The target was ribonuclease P protein component 4 from Thermoprotei, or possibly one domain of it, a subunit of the enzyme that trims precursor tRNA. Its site combined a largely hydrophobic strand surface with neighboring loops and helices bearing basic and aromatic side chains.

Target sequence: MVHLYKQALSRLRKGEKDLARRYIEIIIDISRRTRVKPPRYIKRGFCKKCHIPLIPGLTARVRIQSEGKGSRVVVTCLECGWIKRYMIKARRQES

Starting design, a 64-residue minibinder with three helices: QDEREVERIVENLLEGDDDGIWIAYMVGQAALLRARRRGRLSPESSLVRVARRAREKFLEKLDN

Backbone model:
Amino acid sequence: MVHLYKQALSRLRKGEKDLARRYIEIIIDISRRTRVKPPRYIKRGFCKKCHIPLIPGLTARVRIQSEGKGSRVVVTCLECGWIKRYMIKARRQES
Amino acid sequence: QDEREVERIVENLLEGDDDGIWIAYMVGQAALLRARRRGRLSPESSLVRVARRAREKFLEKLDN
Repeated sequence: MVHLYKQALSRLRKGEKDLARRYIEIIIDISRRTRVKPPRYIKRGFCKKCHIPLIPGLTARVRIQSEGKGSRVVVTCLECGWIKRYMIKARRQES
Repeated sequence: QDEREVERIVENLLEGDDDGIWIAYMVGQAALLRARRRGRLSPESSLVRVARRAREKFLEKLDN
């Protein structure tokens, strides 16, 4: 799965968005057929709606929203508008 | 969003699991882009160092 993900990134860097999405769709299909999940850094690395690899400043917007006890990271897919929010735990307090 | 908050968040995430590494990478790169647009990006800044570390950790995961 890592090789397919790296190929998707390579194609996207060359402007080949449709081919990049196709590599991601192959990862999804393999995962479903084998019941083997991709590593989380690959699973999070593409849009679940349109399957584009998420690259900051190219295909994804990344914002930080401060919450009372911690922070939220908001990732927006610029290709289709899909949004994912990640909660960041409060800082560890050490002496 | 100030750069010190970004640095703290990225450092916190890099201490965590693989899930945090991807988020740290995304946040760090977005912050570099914002700093570059404002003309405030120094190659020696702590933001650059923190973002580079997060990118390196993320790429290590891809290569394995």

All structures and outcomes here came from computed predictions, with no affinity measured. Each mutant was made from the template, the best binder so far, and its changes were kept only if it improved on that template.

The first mutant combined Ile9Val in helix 1 with Ile23Leu in helix 2. Ile9 had rested on target Ile64 and Ile88, and Ile23 on target Val73 and Tyr86. Predicted binding went up, and this became the template. Both new residues kept those partners, while binder Asp19 gained a backbone hydrogen bond to target Arg44 and binder Tyr25 reached target Pro56. The pair may have let the helices settle better.

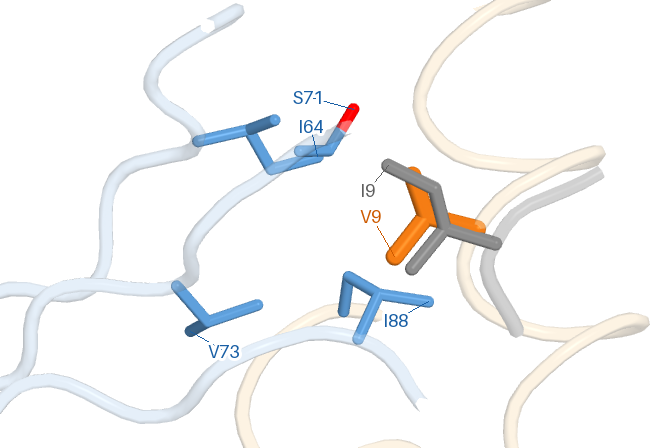
Ile9Val near target Ile64 and Ile88, with the old side chain gray, the new one orange and target residues blue. In every panel, a dashed line is a polar contact in that particular model; the text follows the consensus of the predictions, so the two can differ.

Next came Gln1Val, Trp22Met, Val27Leu and Leu62Tyr. Gln1 had no steady partner; on the target, Trp22 had covered Arg44, Gly45, Leu54 and Tyr86, Val27 had met Ile64 and Val73, and Leu62 had met Tyr5 and Tyr41. Relative to the template, modelled binding deteriorated. Met22 shifted toward target Tyr5 and Tyr41, Leu27 left target Val73, and nearby helix 2 contacts disappeared. Disturbed central packing probably outweighed the wider reach of Tyr62.

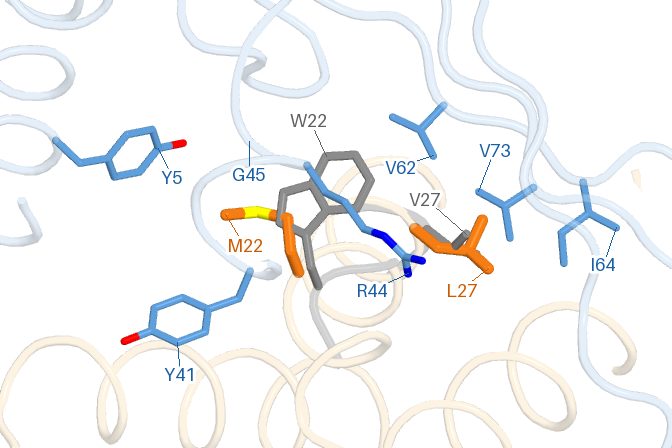
Trp22Met and Val27Leu with target Tyr41, Arg44, Ile64 and Val73.

Asn12Gln and Arg34Gln replaced an asparagine that grazed target Ile88, Lys89 and Arg91 and an arginine hydrogen-bonded to the backbone of target Val62. The computed effect on binding was null. Gln12 bonded to the backbone of target Lys89 while Gln34 lost contact, so either the two offset each other or neither mattered much.

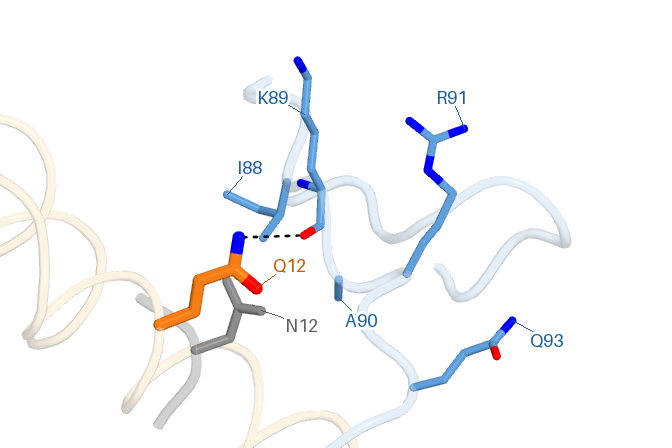
Asn12Gln beside target Ile88, Lys89 and Arg91.

Asp17Gly, Asp19Ala, Leu33Arg and Asn64Asp came together. Asp19 had lain against target Arg40 and Arg44, forming a salt bridge with the former, and Leu33 against target Gly57; the others had little or no contact. Predicted binding stayed flat. Ala19 kept only the backbone bond to target Arg44, and Arg33 bonded to the backbone of target Gly57. The salt bridge seemed dispensable in this combination.

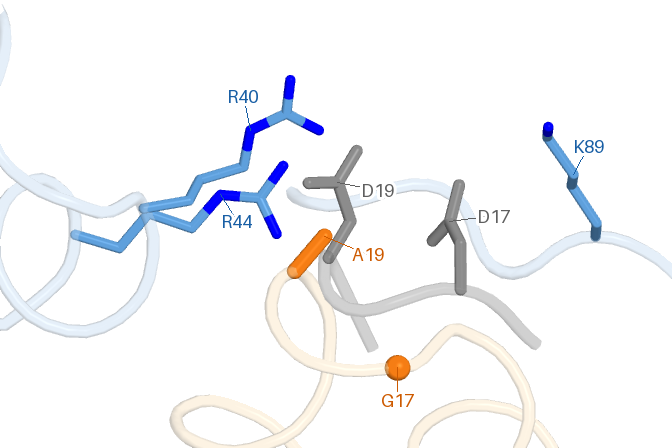
Asp19Ala and Asp17Gly near target Arg40 and Arg44.

Val6Ala and Lys61Ile altered residues that had leaned on target Ile64 and Tyr41, respectively. Against the template, modelled binding was essentially unchanged. Ala6 hardly reached its partner, and Ile61 kept its packing but lost a backbone hydrogen bond, suggesting that neither weakened contact was critical.

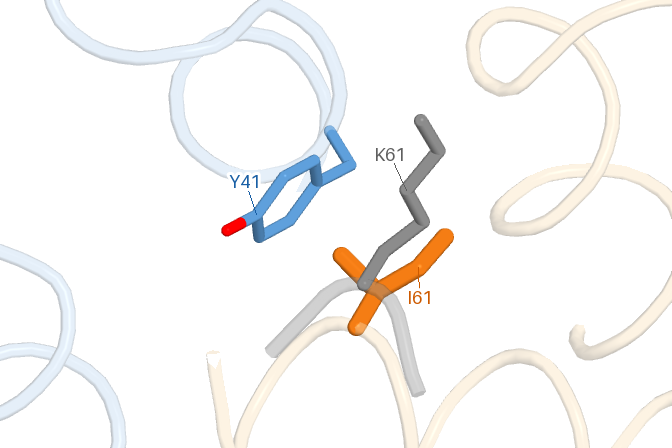
Lys61Ile beside target Tyr41.

Asn12Tyr and Glu15Arg replaced the loosely engaged asparagine and a glutamate salt-bridged to target Arg91. The expected effect on binding was neutral. Tyr12 lay along target Ile88, Lys89 and Ala90, while Arg15 found no steady partner. Added packing may have balanced the lost charge pair.

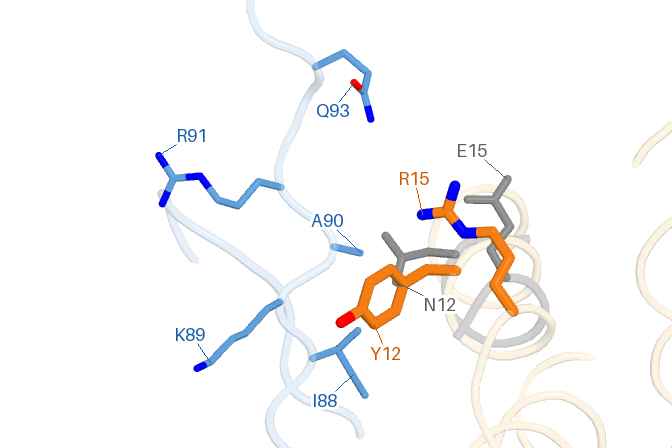
Asn12Tyr and Glu15Arg with target Ile88, Lys89, Ala90 and Arg91.

The next mutant carried Asn12Ile, Glu15Asp, Met26Trp and Arg34Trp. Met26 had nestled among target Leu54, Pro56 and Val62; the others had met the target around Arg91 and at the Val62 backbone. Predicted binding went down. Trp26 reached target Gly45 and Val75 but left Val62, positions 15 and 34 disengaged, and binder Asp19, Trp22 and Tyr25 each lost a contact. The rigid indole may have crowded a space that suited flexible methionine.

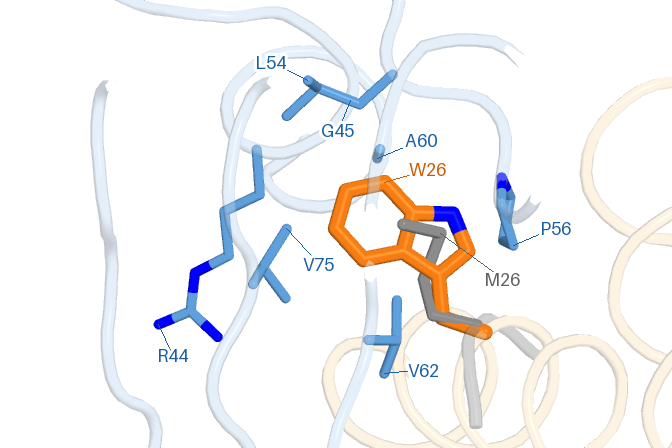
Met26Trp among target Gly45, Leu54, Pro56, Val62 and Val75.

Asn12Glu, Leu23Phe, Tyr25Met and Lys61Phe followed. On the target, Asn12 had brushed the Ile88 region, Leu23 had touched Val73 and Tyr86, Tyr25 had touched Pro56, and Lys61 had touched Tyr41. Compared with the template, modelled binding worsened. Phe23 added target Val75, but Met25 lost contact and binder Trp22 came off target Tyr86. Extra bulk at 23 or the missing ring at 25 could have been responsible.

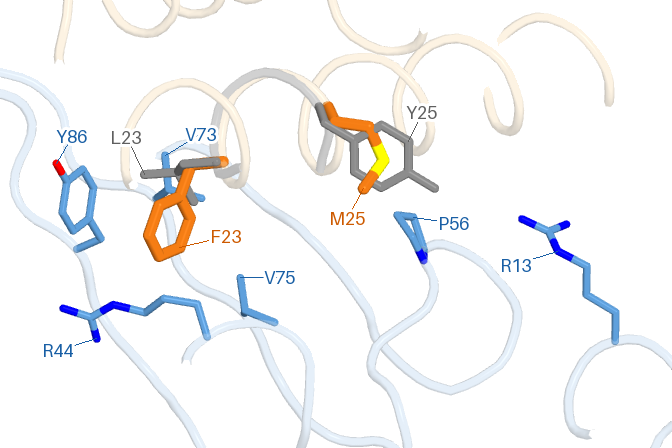
Leu23Phe and Tyr25Met with target Pro56, Val73, Val75 and Tyr86.

Leu33Ala shortened a helix 2 side chain that had rested on target Gly57. The computed effect on binding was negligible. Ala33 only skimmed that glycine, so this peripheral contact probably contributed little.

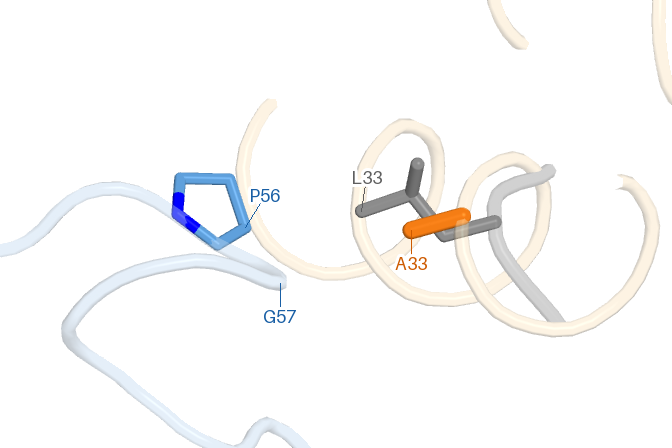
Leu33Ala near target Pro56 and Gly57.

Glu5Gln removed the charge from a helix 1 residue that touched target Ile64 and hydrogen-bonded to target Ser66. Predicted binding was flat. Gln5 kept both interactions, presumably because an amide can also bond to a serine hydroxyl.

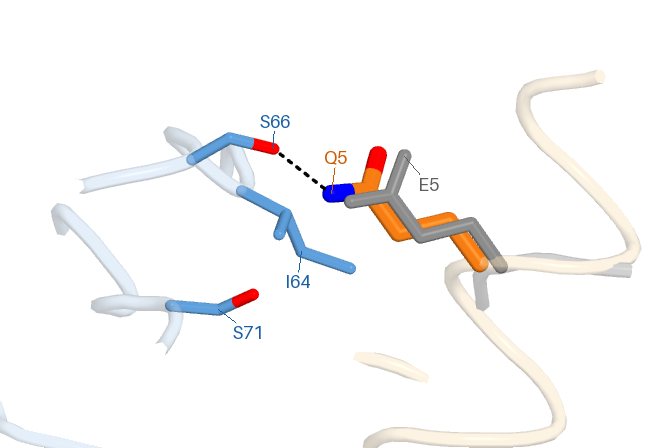
Glu5Gln with target Ile64, Ser66 and Ser71.

Asp18Pro and Asp19Pro, at the start of helix 2, came with Leu59Glu and Lys61Val in helix 3. Asp19 had engaged target Arg40 and Arg44, and Lys61 target Tyr41; the other two had no steady partners. Relative to the template, modelled binding improved, and all four changes were carried forward. Pro18 and Val61 sat against target Tyr41, Pro19 retained the arginine packing and backbone bond without the salt bridge, and Glu59 stayed free. Proline is often tolerated in a helix's first turn, and here may have stiffened it while adding nonpolar surface.

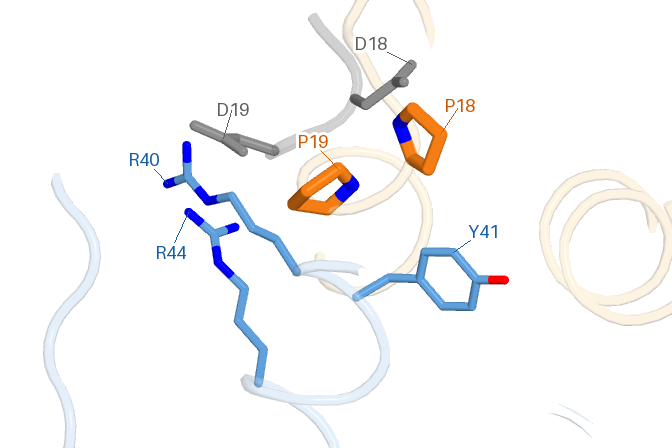
Asp19Pro and Asp18Pro with target Arg40, Tyr41 and Arg44.

Leu33Phe and Phe58Val changed a leucine that now grazed target Pro56 and Gly57 and a ring that lay on target Tyr41. The expected effect on binding was unfavorable. Phe33 met target Gly57, but Val58 made no steady contact. Since position 33 had tolerated other changes, losing the ring at 58 was the likelier cause.

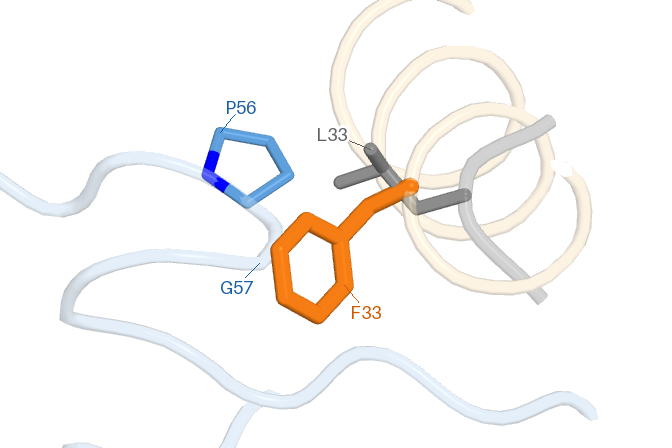
Leu33Phe beside target Pro56 and Gly57.

Pro19Gln replaced the proline lying against target Arg40 and Arg44. Predicted binding fell. Gln19 touched only target Arg40, the backbone bond vanished, and binder Val9 and Phe58 came away from target Ile88 and Tyr41, respectively. Proline's rigidity appeared to help seat the wider interface.

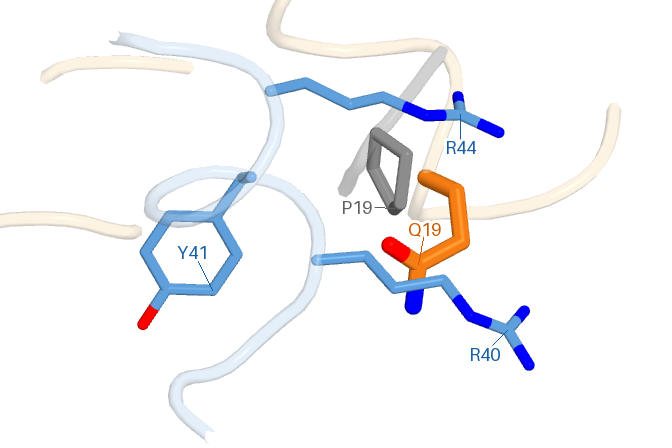
Pro19Gln near target Arg40, Tyr41 and Arg44.

Asn12Asp was paired with Leu13Met. In this template Asn12 bonded to the backbone of target Lys89 and touched target Arg91, while Leu13 rested on target Ile88. Modelled binding deteriorated by comparison. Met13 kept its partner, but Asp12 lost both. Aspartate cannot donate asparagine's side-chain hydrogen bond, a possible explanation, though methionine may also have fitted less well.

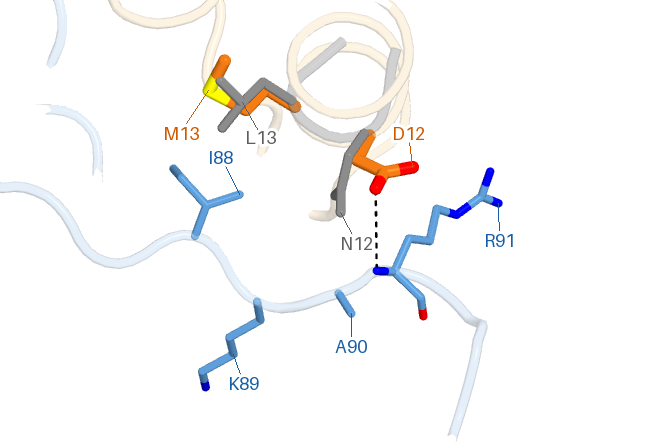
Asn12Asp and Leu13Met with target Ile88, Lys89 and Arg91.

Pro18Ala, Leu23Phe, Tyr25His and Ala30Gln all lay in helix 2. The old residues had touched, in order, target Tyr41, Val73 with Tyr86, Pro56, and Val62. The computed effect on binding was strongly unfavorable. Phe23 added target Arg44 and Gln30 bonded to the target's Val62 backbone, but His25 disengaged, binder Trp22 again left target Tyr86, and helix 1 lost contacts. Larger residues at 23 and 30 may have wedged the surfaces apart.

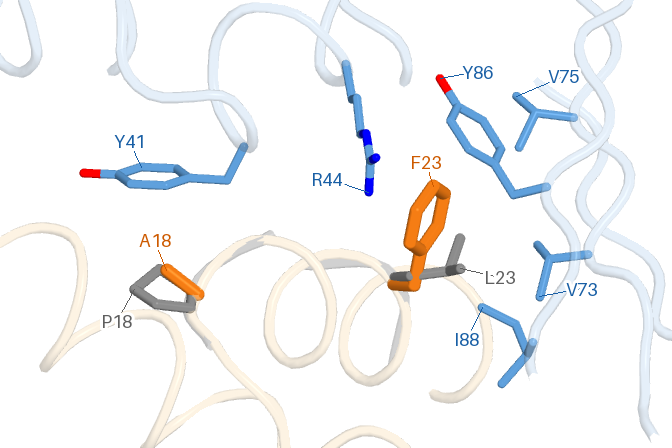
Leu23Phe and Pro18Ala with target Tyr41, Arg44, Val73 and Tyr86.

Phe58Trp enlarged the helix 3 ring that rested on target Tyr41. Predicted binding rose, and the mutant became the template. Trp58 kept that partner, which binder Pro19 now also touched and binder Leu62 no longer did. The broader indole probably covered the tyrosine more fully.

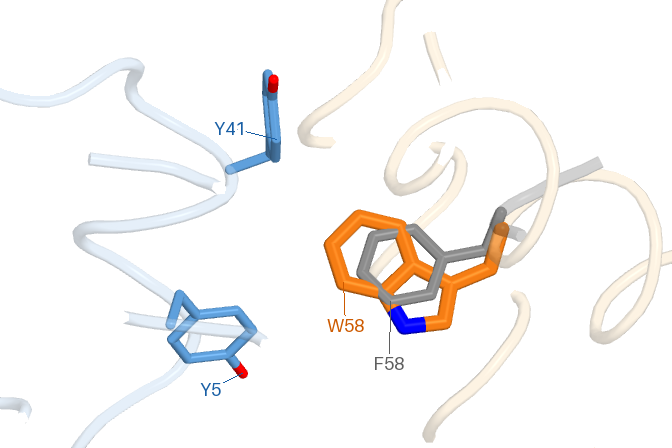
Phe58Trp beside target Tyr5 and Tyr41.

Leu23Phe and Arg34Ala replaced the leucine on target Val73 and Tyr86 and the arginine bonded to the target's Val62 backbone. Relative to the template, modelled binding deteriorated sharply. Phe23 traded target Val73 for Arg44 and Ile88, Ala34 lost contact, and binder Asp17 and Pro19 lost their bonds to target Arg40 and Arg44. Because giving up Arg34 had once been tolerated, phenylalanine was the stronger suspect, although it was never tested alone.

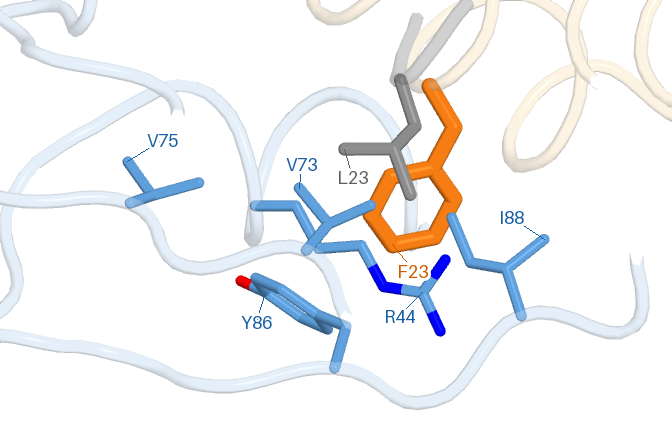
Leu23Phe among target Arg44, Val73, Tyr86 and Ile88.

Asn12Glu changed a residue that now only brushed target Ile88 and Lys89. The expected effect on binding was null. Glu12 lay against target Arg91 without a steady salt bridge, apparently exchanging one minor contact for another.

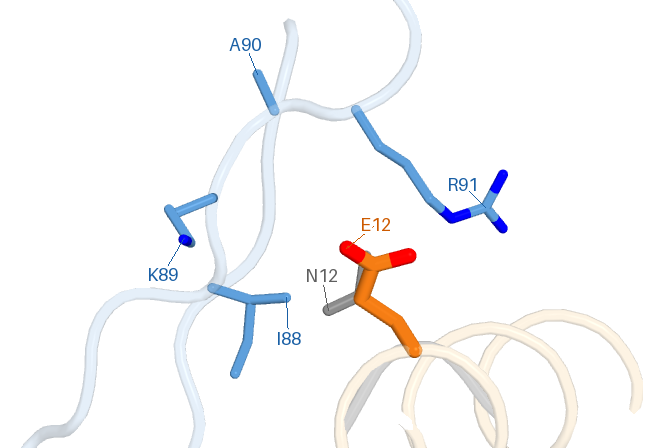
Asn12Glu near target Ile88, Lys89 and Arg91.

The best design overall was the Phe58Trp template, which also carried Ile9Val, Asp18Pro, Asp19Pro, Ile23Leu, Leu59Glu and Lys61Val. It was predicted to bind far better than the start, with a confidently modelled interface.

Final sequence: QDEREVERVVENLLEGDPPGIWLAYMVGQAALLRARRRGRLSPESSLVRVARRAREKWEEVLDN

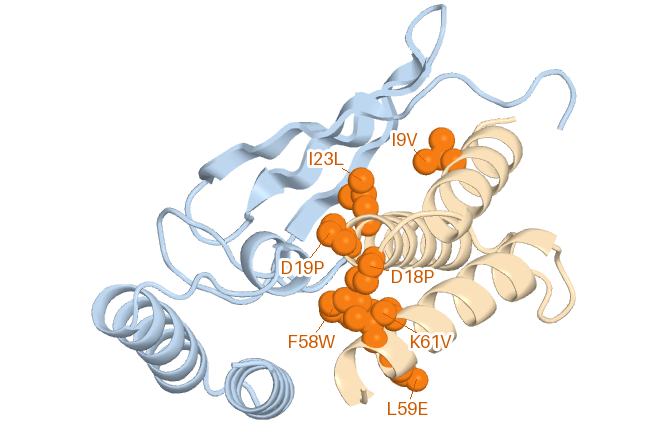
The final complex, with the target pale blue, the binder pale orange and side chains that differ from the start as orange spheres.

The predictions favored a closely fitted hydrophobic face on binder helix 2: Trp22 against target Arg44, Gly45 and Tyr86, Leu23 against target Val73 and Tyr86, and flexible Met26 among target Leu54, Pro56 and Val62. Around these, binder Tyr25 covered target Pro56, while compact Val27 and Ala30, with Val9 and Leu13 from helix 1, met the target's strands. At the target's Arg40, Tyr41 and Arg44 patch, the models preferred proline at binder position 19 and a large aromatic at 58, both supported by single changes; Pro18 and Val61 joined that patch only as part of a group. Binder positions 5 and 33 had room for variation, as did 12, though aspartate there remained suspect. The predictions argued against glutamine at 19 and, on the evidence of combined changes, against phenylalanine at 23, extra bulk at 26 or 30, and giving up the large rings at 22, 25 or 58.